Biochemist: The target is the damage-inducible protein CinA from Alphaproteobacteria, possibly just one domain of it.

Target sequence: MLTSQKLSKKLLEACSNRNMKLLTAESCTGGLLSANITSVAGSSSVFSYGFICYTNESKSKFLNVSNKIINKFGAVSYQTVKQMLTGLCNQAETNTLTIAISGVAGPNRSEAKPVGLVFIGVKISSCKTEAIAELNFGNIERNKIQQKSVYEALKMSLNIIRDTSDYKL

Starting antibody Fv, numbered sequentially along each chain: VH: QVQLQQSGAELSKPGASVKMSCKASGYTFTNHYMHWIKQRPGQGLEWIGYIDPRDGDTEYNQNFKDKATLTADKSSSTAYMELSSLTSEDSAVYYCARLLNRSAYWGQGTTLTVSS VL: DIQLTQSPSSLAVSAGDNVTMSCKSSQSESFSAGLNYYLAWYQQKPGQSPKLLIYWASNRYSGVPDRFTGSGSGTDFTLTISRVQVEDLAIYYCHQSHNGYTFGGGTKLEIK

Here is the predicted structure of the unmutated complex.
């Protein structure tokens, strides 16, 4: 099994080979995804910026996530992560990989949702390809939920890039 | 177009080793994992492992860790699988494949017969 | 490692029938919702290599007829073939790449 550091290196190489940029929007991971990406030397040629949208207000302010969607489905939902991706893509250059994470890291529940519920979305700005996963890590330690979220986000990101291997730049 | 061309049929004796090849064309070899899959006569598909040709990273099905060795040659765009300590249980068709979440390309298969 | 259990192991039907086959994951409920992104169905006709039919549990691969339908979520997935045709004689495998890489045991479809 690959580590998050190895996955980050593979992801950056895949992006660089395709002249692709990378943007992130993180909630429950608090910047840990971006930190894993930037731990790889040369990441600045691929990774441009990320948002840490930890509160509902920040998701609306920086990513245009609607208050209606947050009120109806919660901040930890398929619908919210989909809007976080849209918000990233609206700011992105063409051919940009966007990654969004929203989840319940605990130790307490949020929005009557269980600890370990995490939604992860990945989308390439220049095409229709997107994937949004609902993951249930269970009631485990907060830092482990965050680490697993980062791992899955990197894995999903690498998969979506490879799945579009005939994508033209 | 993506093509995976596998080496020809093999006839081997118990206890020997065999190395088979999978030559890739129509895509950038180092951008994708190469998977290997076993299928015994009348049985299902069994995943053996993959290699990342870019850096040589591998992952194996636990059942094949002491049986199969995966390698790749970037300069020839060829992946290899070596099977050691052959038994009759190793008689099968072996596929290489480029497996993605949204697409898949398979070689034609290499038949290995192990007979005493 | 995730195990995939397919049922039935085989079935025989007449051309024009509808068929349904099942793939069940041993994956714990804590990962069950994510498995859709990693679940595929393959068709293997006699003497041929497997071919991708369905990806992401329910999306048809390019060129796959619309009589093939993938559905399900969590740990339970289904492949349905409507108006089965003679050329659909094959073994059908589910596959997951969420935790490791695993094929189901297969369902053999025969046409009377």
């Amino acid at each position: 099994m690959l580590t998050s550091q190895k996955l980050s290196k593979k992801l950056l190489e895949a992006c660089s080979n395709r002249n692709m940029k990378l943007l992130t929007a993180e909630s429950c991971t608090g910047g840990l995804l971006s930190a894993n990406i930037t731990s790889v030397a040369g990441s600045s040629s691929v990774f441009s910026y990320g948002f840490i949208c930890y509160t509902n207000e920040s998701k609306s302010k920086f990513l245009n996530v609607s208050n209606k969607i947050i009120n109806k489905f919660g901040a930890v939902s398929y619908q919210t992560v989909k809007q976080m991706l849209t918000g990233l893509c609206n700011q992105a250059e063409t051919n940009t990989l966007t990654i969004a994470i929203s989840g319940v890291a605990g130790p307490n529940r949020s929005e009557a949702k269980p600890v370990g519920l995490v939604f992860i979305g990945v989308k390439i700005s220049s095409c229709k390809t997107e994937a949004i996963a609902e993951l249930n890590f269970g009631n485990i330690e907060r830092n482990k939920i965050q680490q697993k979220s980062v791992y899955e986000a990197l894995k999903m990101s690498l998969n979506i890039i490879r799945d579009t291997s005939d994508y033209k730049l | 177009q993506v093509q995976l061309q596998q080496s020809g049929a093999e006839l081997s004796k118990p206890g020997a080793s065999v190395k088979m090849s999978c030559k890739a064309s129509g895509y950038t070899f180092t951008n994708h994992y190469m998977h290997w899959i076993k299928q015994r006569p009348g049985q299902g598909l069994e995943w053996i492992g993959y290699i990342d040709p870019r850096d040589g990273d591998t992952e194996y099905n636990q059942n094949f860790k002491d049986k199969a060795t995966l390698t790749a040659d970037k300069s020839s765009s060829t992946a290899y699988m070596e099977l050691s300590s052959l038994t009759s249980e190793d008689s099968a068709v072996y596929y290489c494949a480029r497996l993605l979440n949204r697409s898949a390309y398979w070689g034609q298969g290499t038949t290995l017969t192990v007979s005493s | 490692d995730i195990q995939l259990t397919q049922s039935p192991s085989s079935l025989a039907v007449s051309a024009g029938d509808n068929v349904t086959m099942s793939c069940k994951s041993s994956q714990s409920e804590s990962f069950s919702a994510g498995l859709n992104y990693y679940l595929a169905w393959y068709q293997q006709k006699p003497g041929q290599s497997p071919k991708l039919l369905i990806y992401w549990a329910s999306n048809r691969y390019s060129g796959v007829p619309d009589r093939f339908t993938g559905s399900g979520s969590g740990t339970d997935f289904t492949l349905t073939i409507s108006r089965v045709q003679v050329e659909d004689l094959a073994i059908y495998y589910c596959h997951q790449s969420h935790n490791g890489y695993t094929f189901g045991g297969g369902t053999k479809l025969e046409i009377k």

Structural biologist: All structures and effects here come from computation, not from experiment.

Biochemist: The first step combines heavy Y50E with light Y37I and S97A. What happens?

Structural biologist: Heavy Tyr50 grazes target Leu2, light Tyr37 rests on target Ala131, and light Ser97's backbone hydrogen-bonds to target Lys155. The step is predicted to impair binding severely. Light Ala97 keeps that bond, but heavy Glu50 finds no partner and light Ile37 shifts to target Ala133 and Met156. Losing the aromatic rings may loosen the fit.

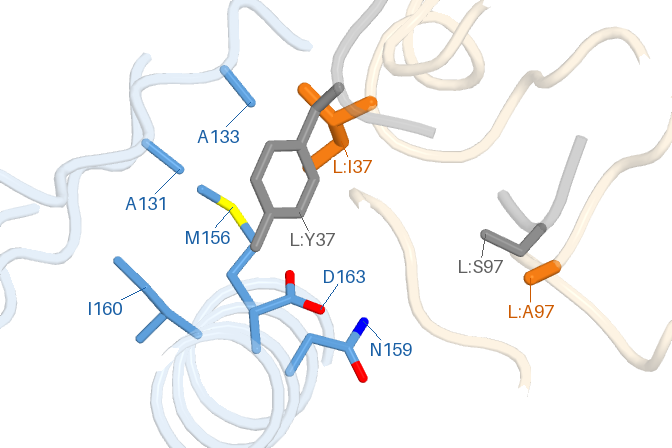
Light Y37I and S97A near target Ala131, Ala133 and Met156, with old side chains gray, new ones orange and target residues blue. These views use one predicted model apiece and draw its polar contacts as dashes; a bond that most other predictions lack is treated as absent in the text.

Biochemist: What about light G34M and H98W?

Structural biologist: Light Gly34 pairs backbone to backbone with target Glu134, and light His98's backbone bonds to target Lys155. Together the mutations are predicted to diminish binding greatly. Both new side chains reach target Leu135, and the Glu134 pairing disappears, so they may be crowding one patch.

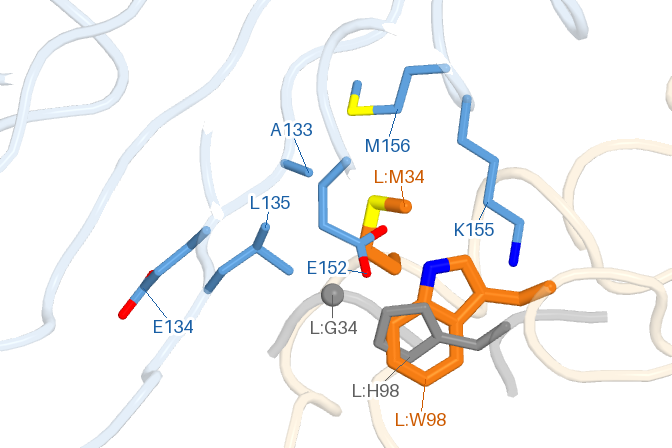
Light H98W and G34M with target Glu134, Leu135 and Lys155.

Biochemist: And heavy N31D with light A33V?

Structural biologist: Heavy Asn31's backbone bonds to target Arg162, while light Ala33 lies against target Glu134. Predicted binding is essentially unchanged. Heavy Asp31 adds a salt bridge to target Arg18 and light Val33 settles on target Leu135, but light Ser30 leaves target Phe137, perhaps offsetting the gains.

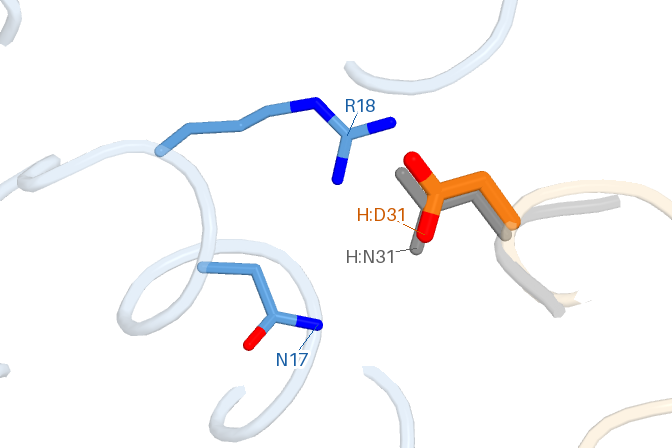
Heavy N31D beside target Asn17 and Arg18.

Biochemist: How do heavy Y50G and R98Y fare with light Y37R?

Structural biologist: Heavy Tyr50 skims target Leu2, heavy Arg98 has no lasting target contact, and light Tyr37 meets target Ala131. This is predicted to impair binding heavily. No reliable pose emerges, so I can only suggest that arginine suits that largely nonpolar patch poorly, or that the heavy loops lose support.

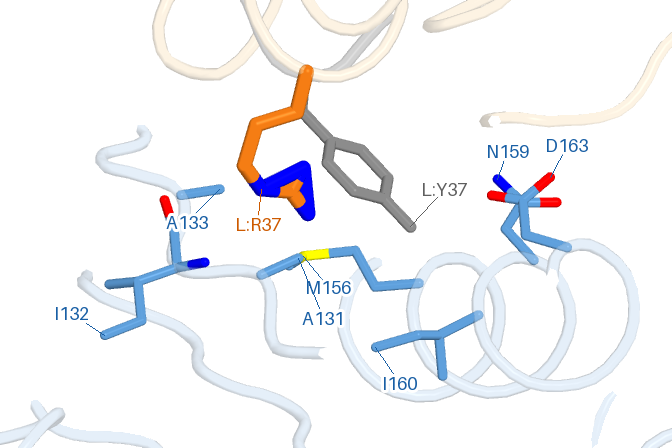
Light Y37R overlaid on the parent pose, near target Ala131, Met156 and Ile160.

Biochemist: Next are heavy R54Y and D57N, plus light Y37K.

Structural biologist: Heavy Arg54 brushes target Glu13 and Asn17, heavy Asp57 forms salt bridges to target Lys6 and Lys10, and light Tyr37 sits on target Ala131. The combination is predicted to diminish binding sharply. Its placement is uncertain, but neutralizing an aspartate that faces lysines is a plausible cost.

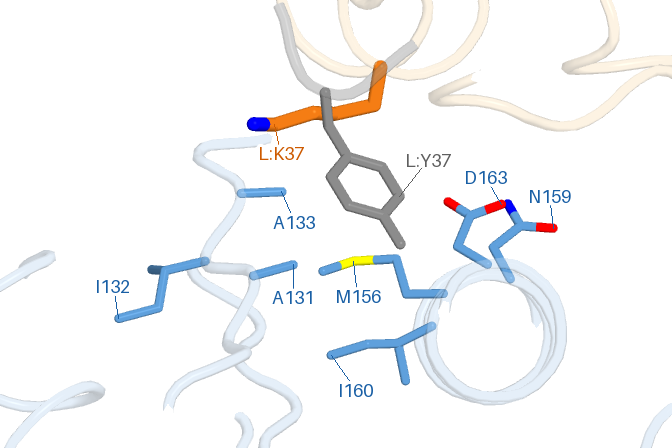
Light Y37K near target Ala131, Ala133 and Met156.

Biochemist: What if light H98W comes with light N99S?

Structural biologist: Light His98 holds target Lys155 through its backbone, and light Asn99 has no stable partner. The pair is predicted to impair binding. The tryptophan covers target Ala133, Leu135 and Met156, but its Lys155 bond is gone, as is light Tyr38's bond to target Glu152. Fitting the ring here seems to cost polar contacts.

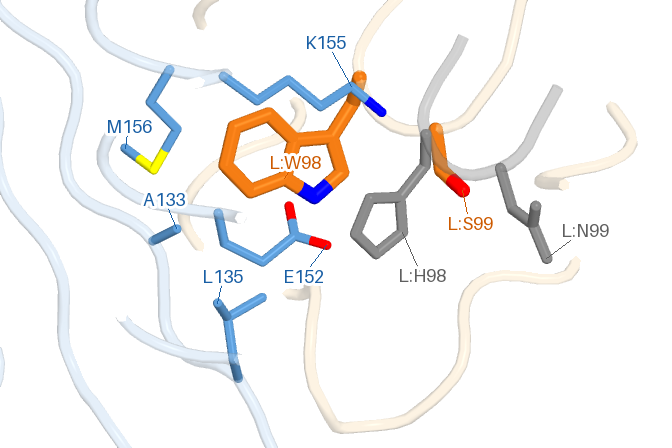
Light H98W and N99S with target Leu135, Lys155 and Met156.

Biochemist: Then heavy Y33D and Y50H, with light S30T?

Structural biologist: Heavy Tyr33 leans on target Arg162, heavy Tyr50 grazes target Leu2, and light Ser30 pairs with target Asn136's backbone and touches Phe137. These mutations are predicted to diminish binding. Heavy Asp33 forms a salt bridge with Arg162, but the light loop loses its backbone bonds to target Glu134 and Asn136, which may outweigh it.

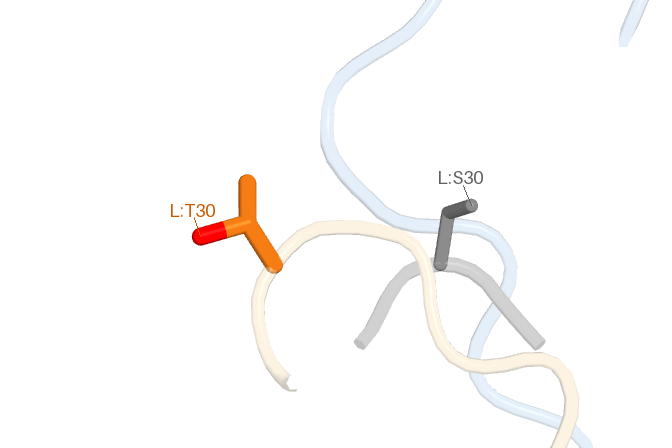
Light S30T, with the parent overlaid on the new pose and no target residue near enough to draw.

Biochemist: How about heavy Y33V and L100W?

Structural biologist: Both original residues press against target Arg162, and heavy Leu100 also meets target Asp163. The step is predicted to impair binding drastically. There is no trustworthy pose, though shrinking one side chain and enlarging the other could spoil the pocket around that arginine.

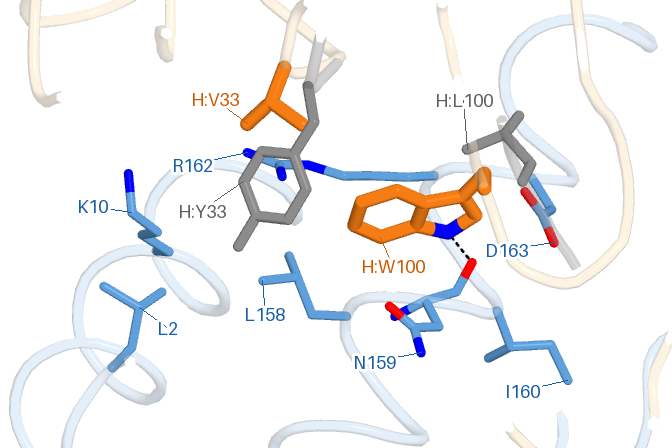
Heavy L100W and Y33V around target Arg162 and Asp163.

Biochemist: And heavy D52T, D57G and L100I?

Structural biologist: Heavy Asp52 bridges target Lys10 and Arg162, heavy Asp57 bridges target Lys6 and Lys10, and heavy Leu100 adjoins target Arg162 and Asp163. This set is predicted to diminish binding greatly. The complex cannot be placed with confidence, possibly because the basic patch loses its acidic partners.

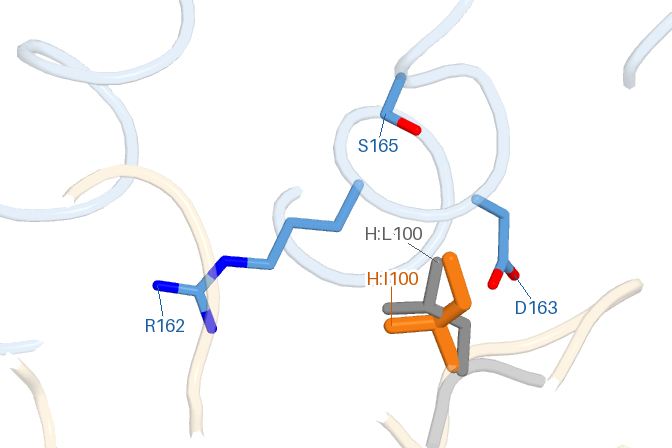
Heavy L100I overlaid on the parent pose, by target Arg162 and Asp163.

Biochemist: What does heavy D52T do alongside heavy D55K?

Structural biologist: Both aspartates pair with target Lys10, and heavy Asp52 also with target Arg162. The mutations are predicted to impair binding severely. Again the pose is unresolved, but a lysine facing Lys10 would probably turn attraction into repulsion.

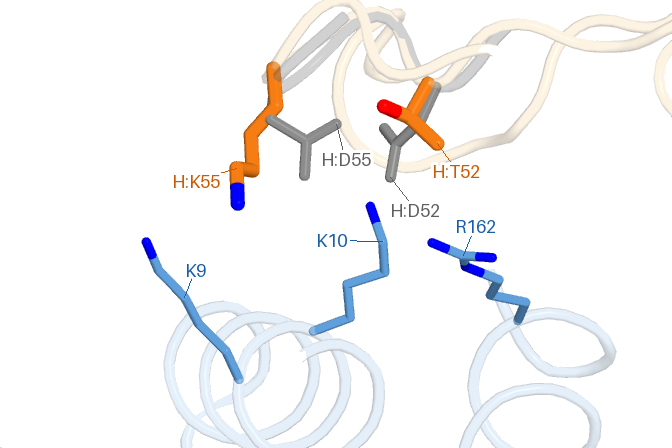
Heavy D55K and D52T overlaid on the parent pose, near target Lys9, Lys10 and Arg162.

Biochemist: Now take heavy N31G, R54N and L100S.

Structural biologist: Heavy Asn31's backbone bonds to target Arg162, heavy Arg54 skims target Glu13 and Asn17, and heavy Leu100 contacts target Arg162 and Asp163. Binding is predicted to stay about level. The glycine keeps the backbone bond, the asparagine bonds to Glu13, and the serine to Asp163. Heavy Asn101 loses its own Asp163 bond, so the exchanges may cancel.

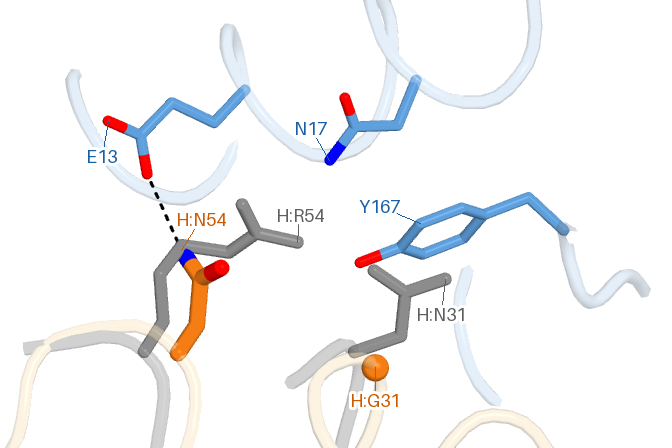
Heavy N31G and R54N with target Glu13, Asn17 and Tyr167.

Biochemist: What follows from heavy N101K with light A33N and Y37L?

Structural biologist: Heavy Asn101 contacts target Asn159 and Asp163, light Ala33 target Glu134, and light Tyr37 target Ala131. The step is predicted to diminish binding. The lysine and asparagine keep those partners, but light Leu37 moves to target Met156, and light-chain bonds to target Glu152 and Lys155 vanish. That rearrangement may be the cost.

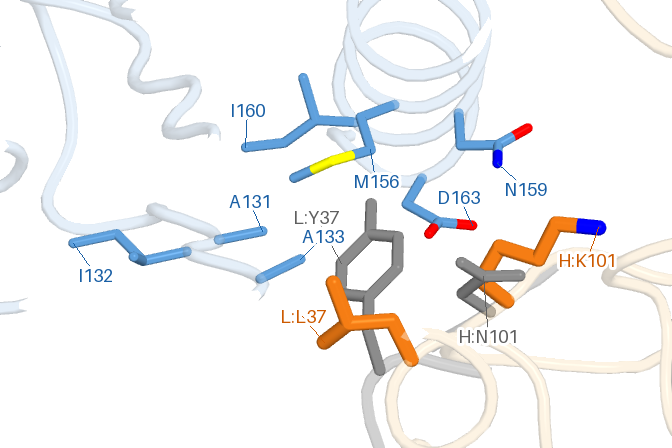
Light Y37L and heavy N101K among target Ala131, Met156, Asn159 and Asp163.

Biochemist: And heavy Y33R and R54Q with light S30G?

Structural biologist: Heavy Tyr33 lies on target Arg162, heavy Arg54 brushes target Glu13 and Asn17, and light Ser30 engages target Asn136 and Phe137. Together these are predicted to impair binding markedly and by a wide margin. Heavy Gln54 bonds to Glu13, but heavy Arg33 and light Gly30 make only glancing contacts, and heavy Asp57 loses target Lys10. Positive charge beside Arg162 is a likely liability.

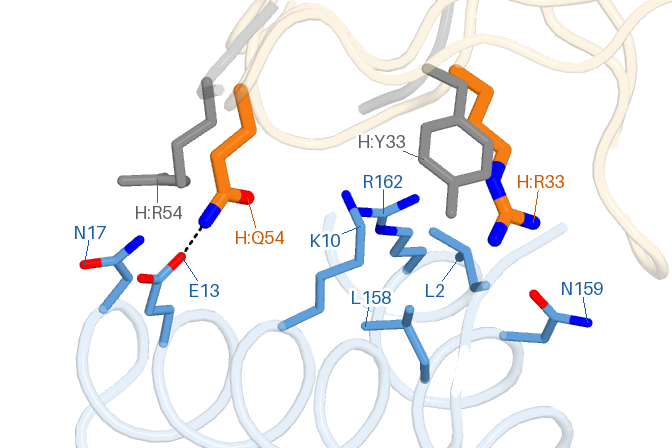
Heavy Y33R and R54Q near target Lys10, Glu13 and Arg162.

Biochemist: What about light A33V, G34M and N99S together?

Structural biologist: Light Ala33 touches target Glu134, light Gly34 pairs with its backbone, and light Asn99 has no steady partner. This step is predicted to improve binding, and it becomes the parent sequence. Light Met34 keeps the backbone pairing and adds packing on Glu134, light Val33 and Phe31 cover target Leu135, and light Ser32 pairs with target Asn136. A snugger fit along this strand probably outweighs lost bonds to target Glu152 and Lys155, though no single mutation can take the credit.

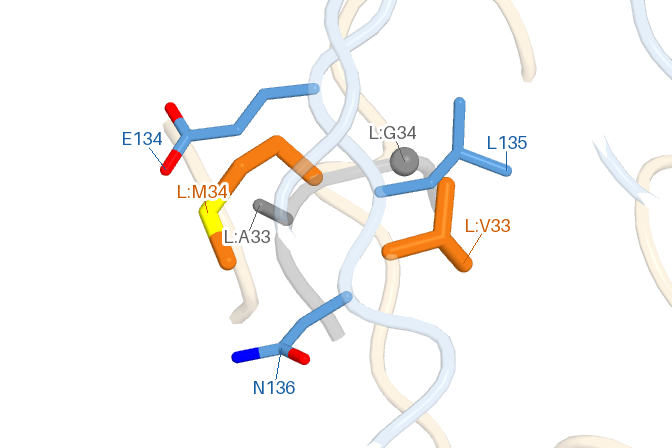
Light A33V and G34M along target Glu134, Leu135 and Asn136.

Biochemist: On that parent, what do light Y61H and H98W do?

Structural biologist: Light Tyr61 makes no lasting target contact, while light His98 now bonds to target Glu152 and Lys155. The pair is predicted to boost binding, so it is carried forward as the parent sequence. Light Trp98 keeps the Lys155 backbone bond and nestles among target Ala133, Leu135, Glu152, Lys155 and Met156. Given its earlier showings, the ring may need the remodelled neighboring loop. Light His61 stays off the target, but an indirect contribution is possible.

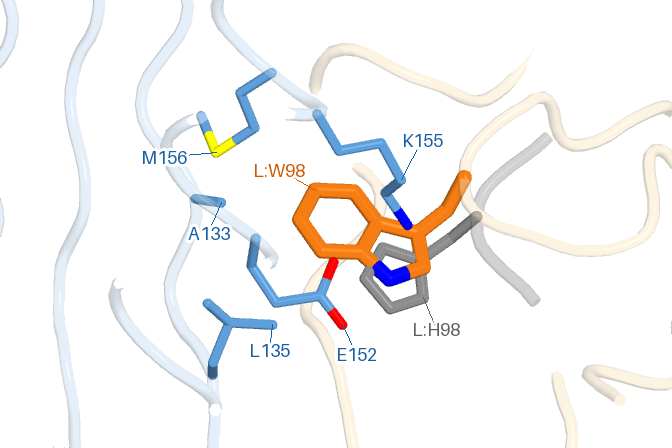
Light H98W among target Ala133, Leu135, Glu152, Lys155 and Met156.

Biochemist: How about light S32D, Y37F and Y38G?

Structural biologist: Light Ser32 pairs with target Asn136's backbone. Light Tyr37 now hydrogen-bonds to target Tyr78 and lies across Glu130, Ala131 and Ile132, while light Tyr38 grazes target Ala131, Met156 and Asn159. The mutations are predicted to diminish binding steeply. Light Asp32 keeps the pairing, but phenylalanine lacks the hydroxyl for Tyr78, and the glycine may leave a gap.

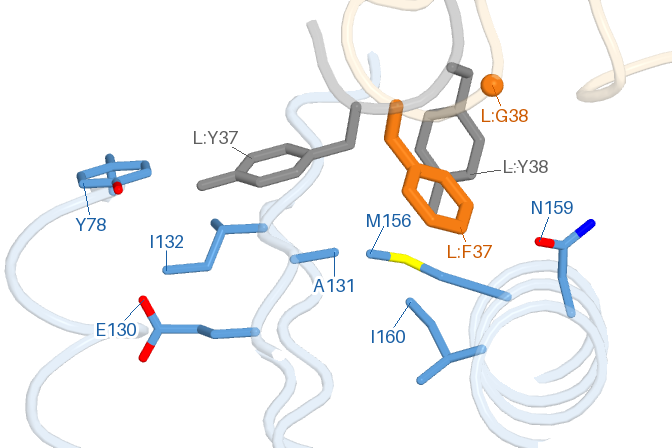
Light Y37F and Y38G near target Tyr78, Ala131 and Ile160.

Biochemist: And heavy Y33D with S103N?

Structural biologist: Heavy Tyr33 both hugs and hydrogen-bonds to target Arg162, and heavy Ser103 skims target Asp163. This is predicted to impair binding. Heavy Asp33 gains a salt bridge and heavy Asn103 bonds to the backbone of target Asp163 and Thr164, but heavy Asn101 loses target Asn159. The charge pair may not repay the ring's packing.

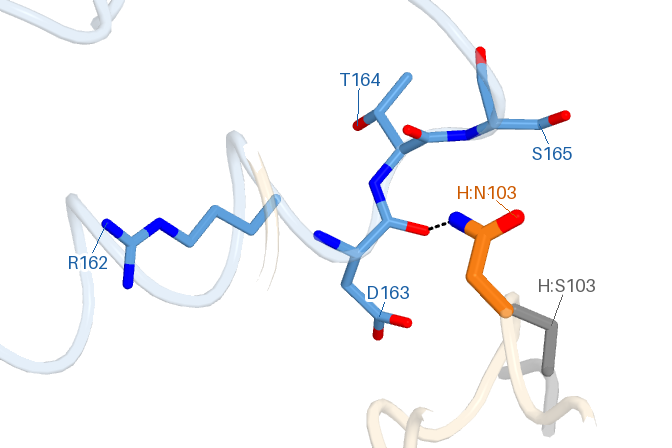
Heavy S103N beside target Asp163 and Thr164.

Biochemist: Which design comes out best overall?

Structural biologist: The one with light A33V, G34M, Y61H, H98W and N99S and an unchanged heavy chain. Its interface is confidently modelled, and it is predicted to bind far better than the start.

Final sequence: VH: QVQLQQSGAELSKPGASVKMSCKASGYTFTNHYMHWIKQRPGQGLEWIGYIDPRDGDTEYNQNFKDKATLTADKSSSTAYMELSSLTSEDSAVYYCARLLNRSAYWGQGTTLTVSS VL: DIQLTQSPSSLAVSAGDNVTMSCKSSQSESFSVMLNYYLAWYQQKPGQSPKLLIYWASNRHSGVPDRFTGSGSGTDFTLTISRVQVEDLAIYYCHQSWSGYTFGGGTKLEIK

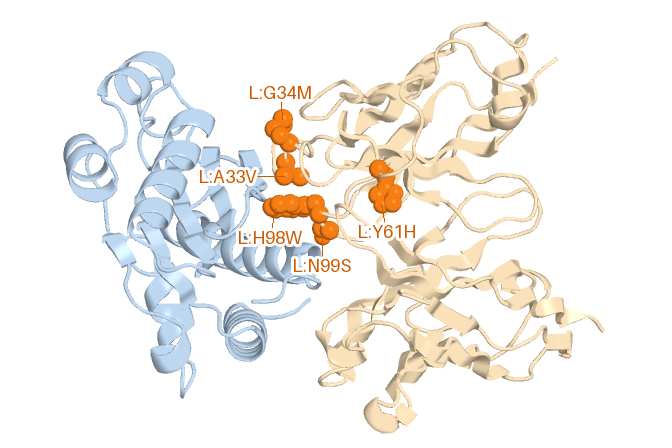
The final complex, with the target pale blue, the binder pale orange and mutated side chains as orange spheres.

Biochemist: So what does this target want from a binder?

Structural biologist: The predictions favor aspartates at heavy 52, 55 and 57, facing target Lys6, Lys10 and Arg162, and tyrosine at heavy 33 against Arg162. Heavy Leu100, Asn101 and Arg102 gather around target Asp163, although heavy 100, like 31 and 54, accepts a smaller residue in one combination.

On the light chain, they favor backbone pairing with target Glu134 and Asn136, nonpolar side chains at 31, 33 and 34, and tyrosine at 37. Tryptophan at light 98 suits the patch around target Leu135 and Met156, but is favored only in the design that also has light Val33, Met34, His61 and Ser99.

They disfavor combinations that remove the heavy aspartates, put positive charge near the target's basic patch, or replace heavy Tyr33, heavy Tyr50 or light Tyr37. Since the mutations always come in groups, each preference for a single position remains an inference.